Engineer: The target is a DUF2007 domain-containing protein from Alcaligenaceae.

Target sequence: MVPVYTPKSEPETAVIVALMEAYGIAYFMQGGAFGTMYPGPVSNSLNARTLMVEDDQAELARELLRPFL

Starting nanobody, numbered sequentially: QVQLVESGGGLVQAGGSLRLSCAASGLTISDKVLGWFRQAPGKEREFVAAITWDGTTYYADSVKGRFTISRDNSKNTQYLQMNSLKPEDTAVYYCAAIELLDSDYGLYKVYWGQGTQVTVSS

Analyst: All structures and outcomes here are computed, with rankings drawn from predicted interfaces rather than measurements.

Engineer: The first round is Asp104Ser, in the binder's CDR3. The aspartate's backbone hydrogen-bonds to target Arg49.

Analyst: It ranks about the same. Serine keeps that bond, which plausibly needs no particular side chain.

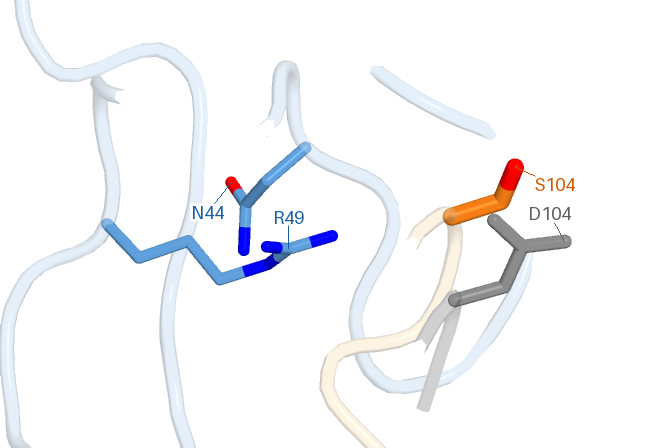
Asp104Ser near target Asn44 and Arg49, with the old side chain gray, the new one orange and target residues blue. Dashes in these pictures mark polar contacts in a single prediction; the text follows the consensus of the predictions, so the two can differ.

Engineer: And Ser103Asn? The neighboring serine also makes a backbone hydrogen bond to target Arg49.

Analyst: The ranking holds steady. Asparagine preserves the bond, while the binder's framework loses Arg45's backbone bond to target Tyr23 and Phe47's packing on target Phe68, at no apparent cost.

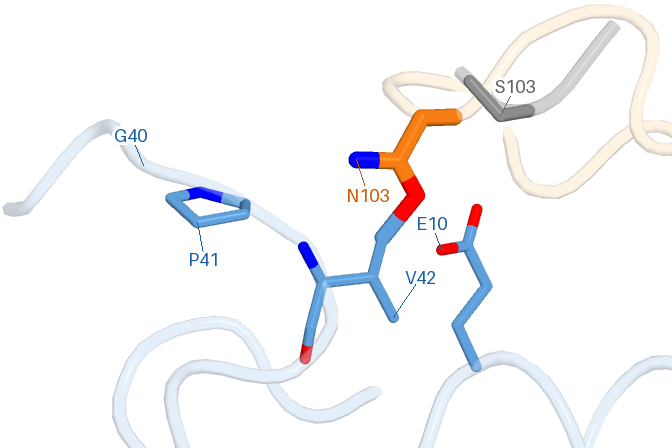
Ser103Asn with target Glu10, Gly40, Pro41 and Val42.

Engineer: What about Tyr59Val in CDR2, where tyrosine only grazes target Pro67?

Analyst: No real change. Valine is equally peripheral. Binder Arg45 gains packing on target Ala22 and binder Asp61 forms a salt bridge with target Arg66, without lifting the rank.

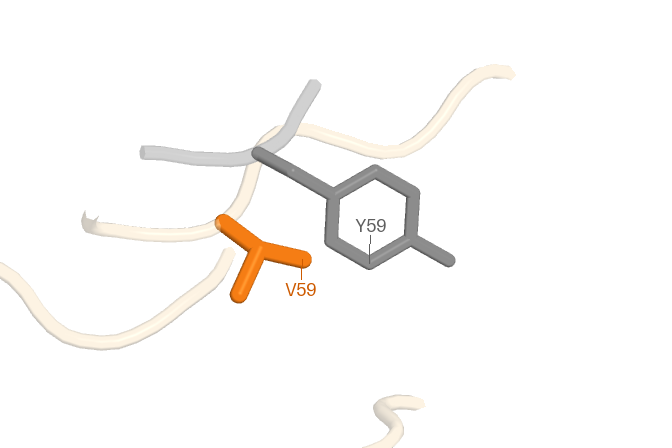
Tyr59Val, with no target residue near enough to draw.

Engineer: Tyr58Phe alters a CDR2 ring resting against target Val15 and Phe68.

Analyst: It comes out level. Phenylalanine keeps both contacts, so the hydroxyl seems dispensable. Binder Arg45 again loses its bond to target Tyr23.

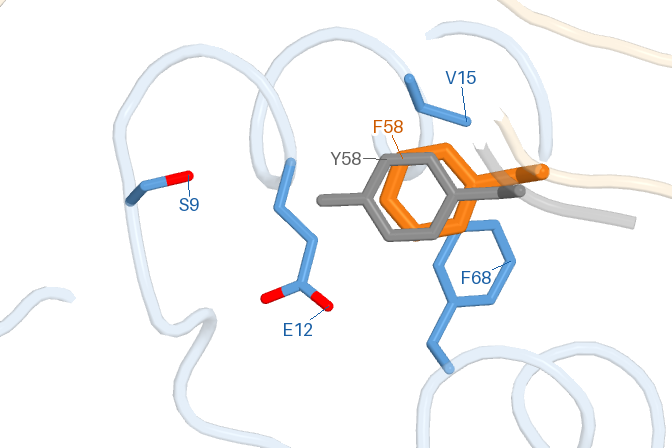
Tyr58Phe with target Ser9, Glu12, Val15 and Phe68.

Engineer: Does Ser103Gln matter, given the serine's backbone bond to target Arg49?

Analyst: Not to the ranking. Glutamine loses the bond and merely brushes target Glu10, suggesting that this link contributes little.

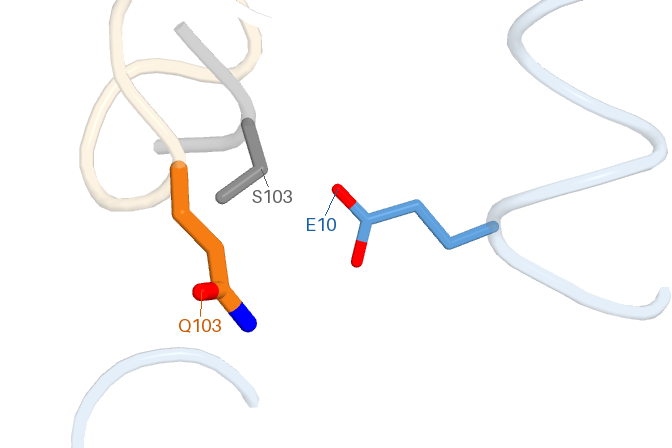
Ser103Gln beside target Glu10.

Engineer: Ser103Tyr puts a ring at that same Arg49-bonded position.

Analyst: It ranks alongside the baseline. The predicted pose is too uncertain to say what tyrosine touches.

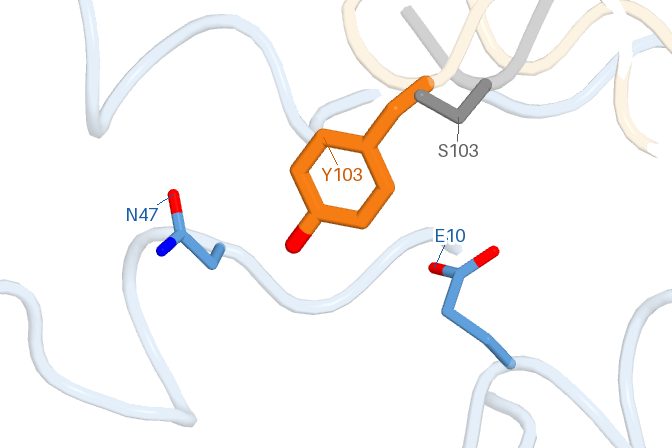
Ser103Tyr with target Glu10 and Asn47.

Engineer: How does Trp53Phe fare? This CDR2 tryptophan lies against target Glu10 and Pro11.

Analyst: About the same. With no reliable pose, I can't tell whether the smaller ring keeps those contacts.

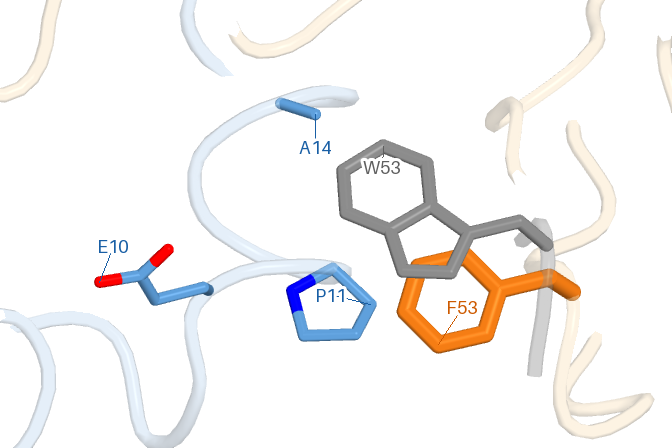
Trp53Phe with target Glu10, Pro11 and Ala14.

Engineer: Tyr59Leu revisits the tyrosine that skims target Pro67.

Analyst: The rank stays put. Leucine also skims the proline, probably too lightly for its shape to matter.

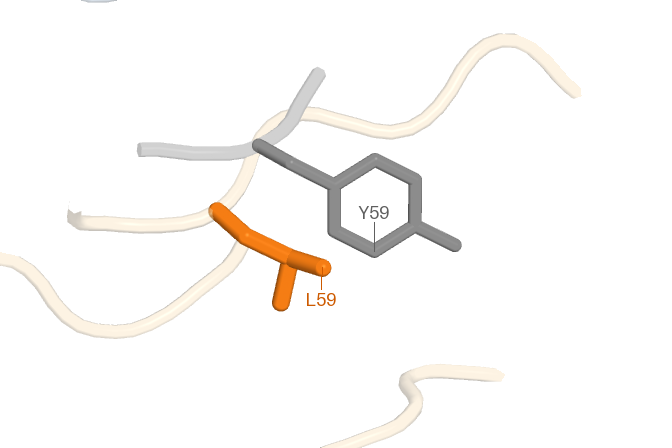
Tyr59Leu, with no target residue in drawing range.

Engineer: Tyr58Trp enlarges the ring against target Val15 and Phe68.

Analyst: Neither better nor worse. Tryptophan keeps both and reaches target Glu12. Binder Glu44 and Arg45 gain packing on target Tyr23 and Ala22 respectively, and binder Tyr108 bonds to target Glu10's backbone, but binder Trp53 slips off Glu10. More contacts alone don't guarantee a better rank.

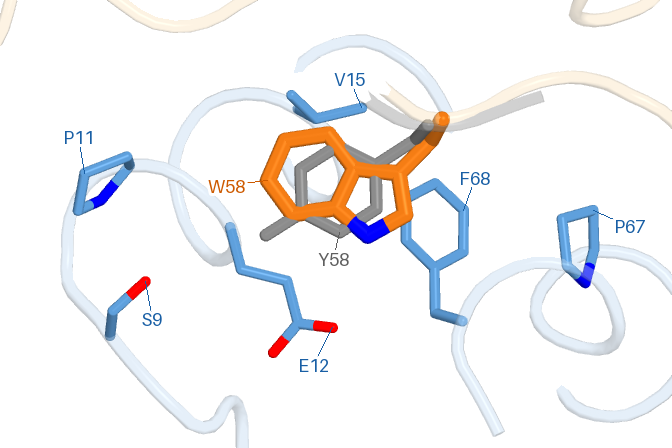
Tyr58Trp with target Glu12, Val15, Pro67 and Phe68.

Engineer: Next is Tyr108Pro in CDR3. The tyrosine covers Thr13, Ala14 and Val17 on a target helix.

Analyst: Essentially a tie. Proline touches target Val17 and Glu21. Binder Leu100 reaches target Ala14, and the Asp61 salt bridge appears. However, binder Phe47, Ser103 and Val110 lose their contacts with target Phe68, Arg49 and Ala18, respectively. Gains and losses may cancel.

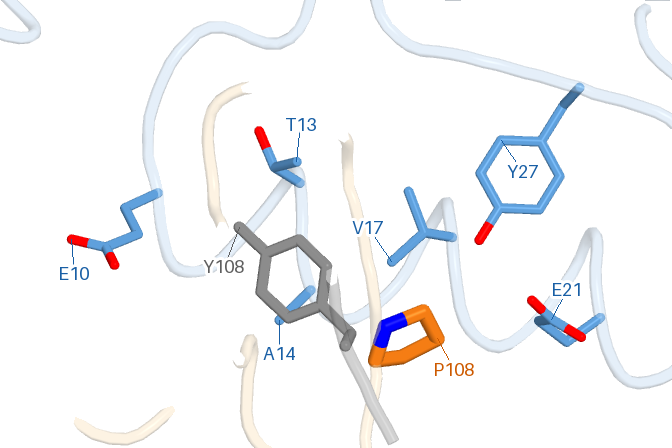
Tyr108Pro with target Thr13, Ala14, Val17 and Glu21.

Engineer: Tyr59Asp brings a charge to the tyrosine's marginal contact with target Pro67.

Analyst: The ranking doesn't shift. Aspartate stays at the fringe, where water can probably accommodate its charge. Binder Tyr105 picks up target Ala33, while binder Phe47 leaves target Phe68.

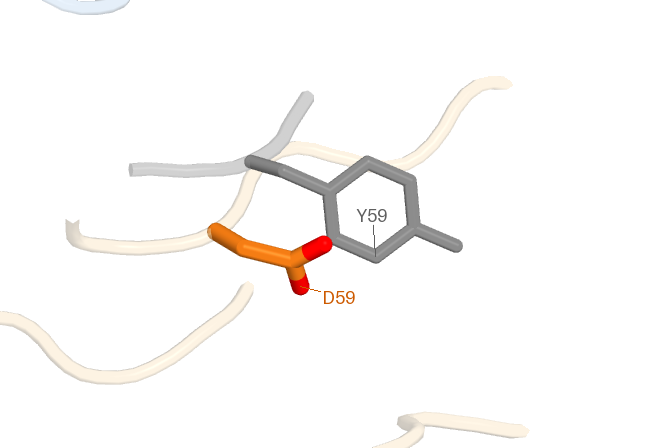
Tyr59Asp, with no target residue close enough to show.

Engineer: And Asp104Leu, making the residue bonded to target Arg49 hydrophobic?

Analyst: Level again. The backbone bond survives, as with serine, so the charge appears unnecessary.

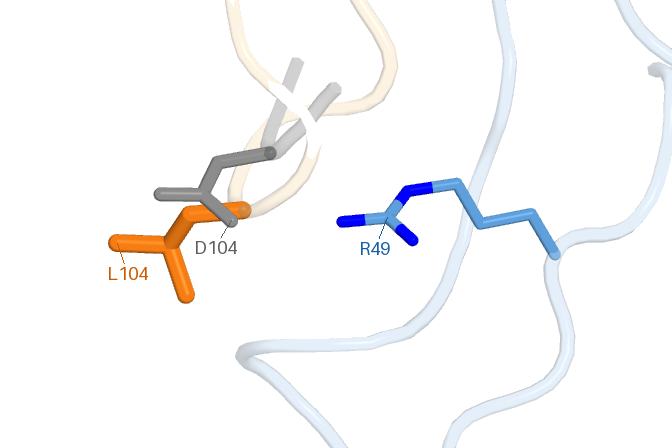
Asp104Leu beside target Arg49.

Engineer: Tyr108Ala removes the ring lying over target Thr13, Ala14 and Val17.

Analyst: That ranks better and becomes the baseline. Alanine retains only Val17. Binder Trp53 gains target Ala14, binder Phe47 trades target Phe68 for Tyr23, and Asp61 pairs with target Arg66. The backbone bonds from binder Arg45 and Ser103 disappear.

Removing bulk may let the binder settle differently against the helix. Proline also removes bulk without this benefit, perhaps because it constrains the loop. The salt bridge is an unlikely explanation by itself, since it also appears in rounds that tie.

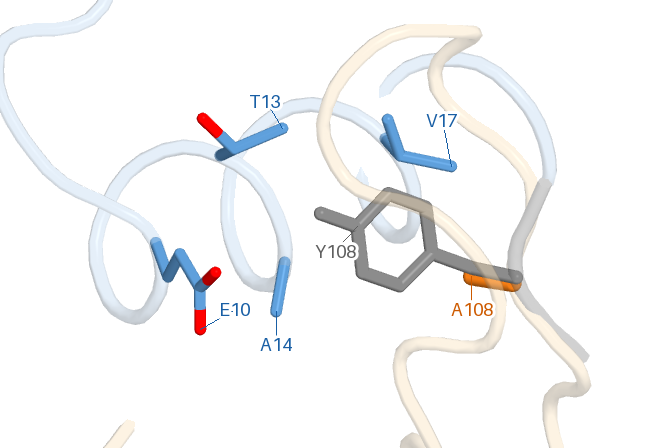
Tyr108Ala with target Glu10, Thr13, Ala14 and Val17.

Engineer: With Ala108 in place, what does Asp104Ala do? The aspartate now packs against target Arg49 as well as bonding through its backbone.

Analyst: It matches the new baseline. Alanine only brushes target Met29 and Arg49, so even the backbone bond looks expendable.

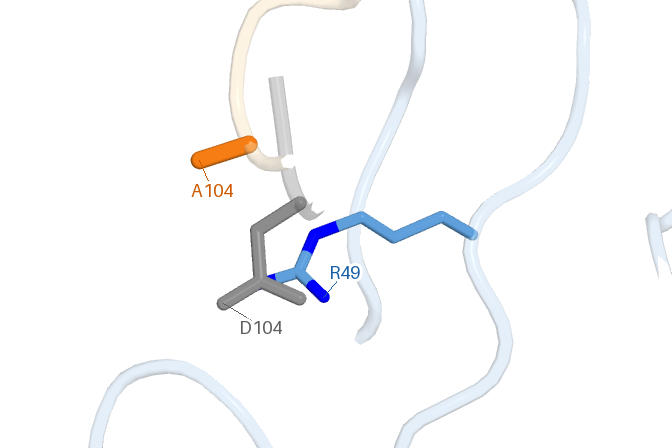
Asp104Ala beside target Arg49.

Engineer: Tyr59Trp puts a bigger ring where tyrosine grazes target Pro67.

Analyst: No appreciable difference. Tryptophan gets no more purchase than valine, leucine or aspartate, consistent with a position outside the main interface.

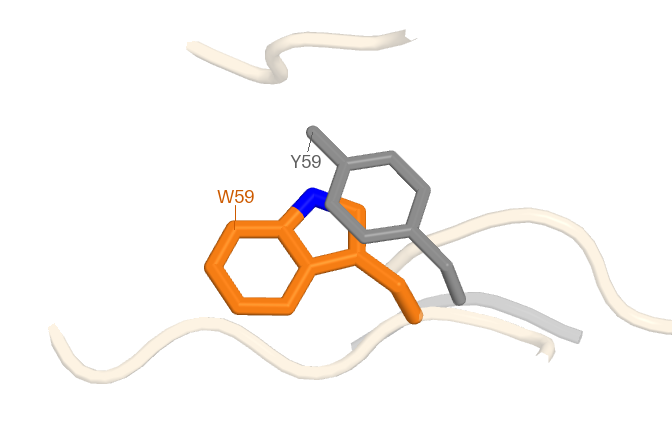
Tyr59Trp, with no target residue near enough to appear.

Engineer: What about Val110Ile, in CDR3? Valine sits against target Ala18.

Analyst: The design ranks better, so Ile110 joins Ala108 in the baseline. The contact is still with Ala18. Isoleucine's extra carbon may fill the space over that small side chain more snugly, though the contacts alone don't explain the gain.

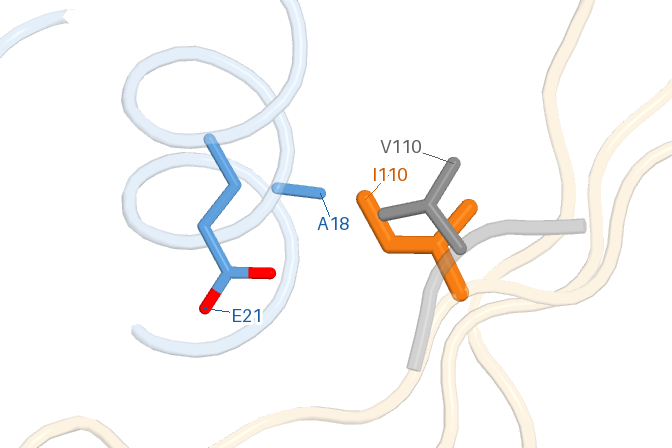
Val110Ile with target Ala18 and Glu21.

Engineer: Asp54Asn neutralizes a CDR2 residue packed against target Pro11.

Analyst: It ranks about even. Asparagine has a similar shape and keeps the contact, which likely doesn't depend on charge.

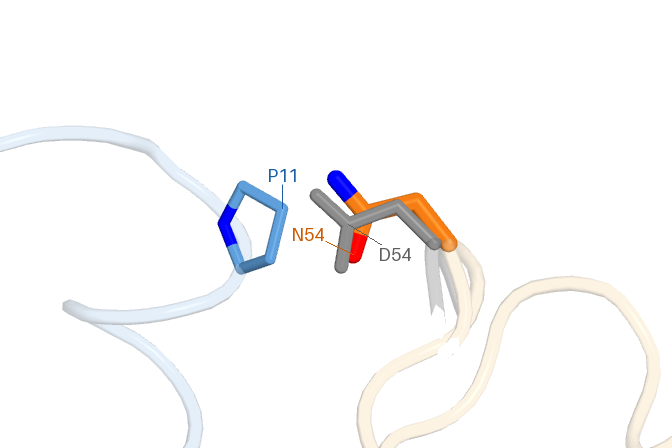
Asp54Asn beside target Pro11.

Engineer: And Val33Ala, in CDR1? The valine presses on target Ala14 and Val15.

Analyst: This ranks far better and is kept. Alanine touches those residues only lightly, while binder Tyr58 gains packing on target Pro67. My inference is that branched valine crowds the helix, and trimming it lets the surrounding residues seat better.

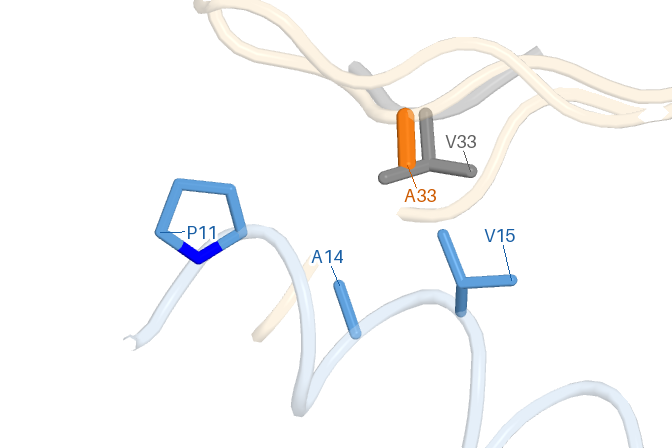
Val33Ala with target Pro11, Ala14 and Val15.

Engineer: Which design is best overall?

Analyst: Val33Ala+Tyr108Ala+Val110Ile. It ranks far better than the start, and its interface is predicted with confidence, though real binding is unknown.

Final sequence: QVQLVESGGGLVQAGGSLRLSCAASGLTISDKALGWFRQAPGKEREFVAAITWDGTTYYADSVKGRFTISRDNSKNTQYLQMNSLKPEDTAVYYCAAIELLDSDYGLAKIYWGQGTQVTVSS

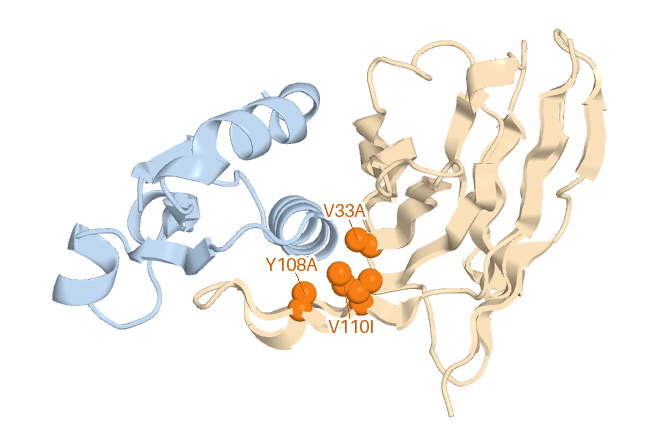
The final complex, with the target pale blue, the binder pale orange and the side chains that differ from the start as orange spheres.

Engineer: So what does this target want from a binder?

Analyst: The predictions favor close, largely hydrophobic packing along the target helix from Glu10 to Tyr23. Binder Thr52, Trp53 and Asp54 surround target Pro11. Binder Ala50 and Tyr58 meet target Val15, with Tyr58 extending to Pro67 and Phe68. Binder Ile98, Leu100 and Ile110 cover target Ala14 and Ala18, and framework Phe37, Phe47 and Trp112 cover target Leu19, Ala22 and Tyr23. Several of these positions are never varied, so their preferences remain open.

Among binder positions that are varied, the predictions favor small alanine at 33 and 108 and a slightly larger hydrophobe, isoleucine, at 110. Every aromatic tried at 58 serves about equally.

Polar contacts round out the final model, including salt bridges from binder Asp61 and Asp104 to target Arg66 and Arg49, but substitutions at 54, 59, 103 and 104 bring no gain. The predictions argue against relying on those positions for improvement, and against keeping bulk at 33 or 108 just because it touches the target.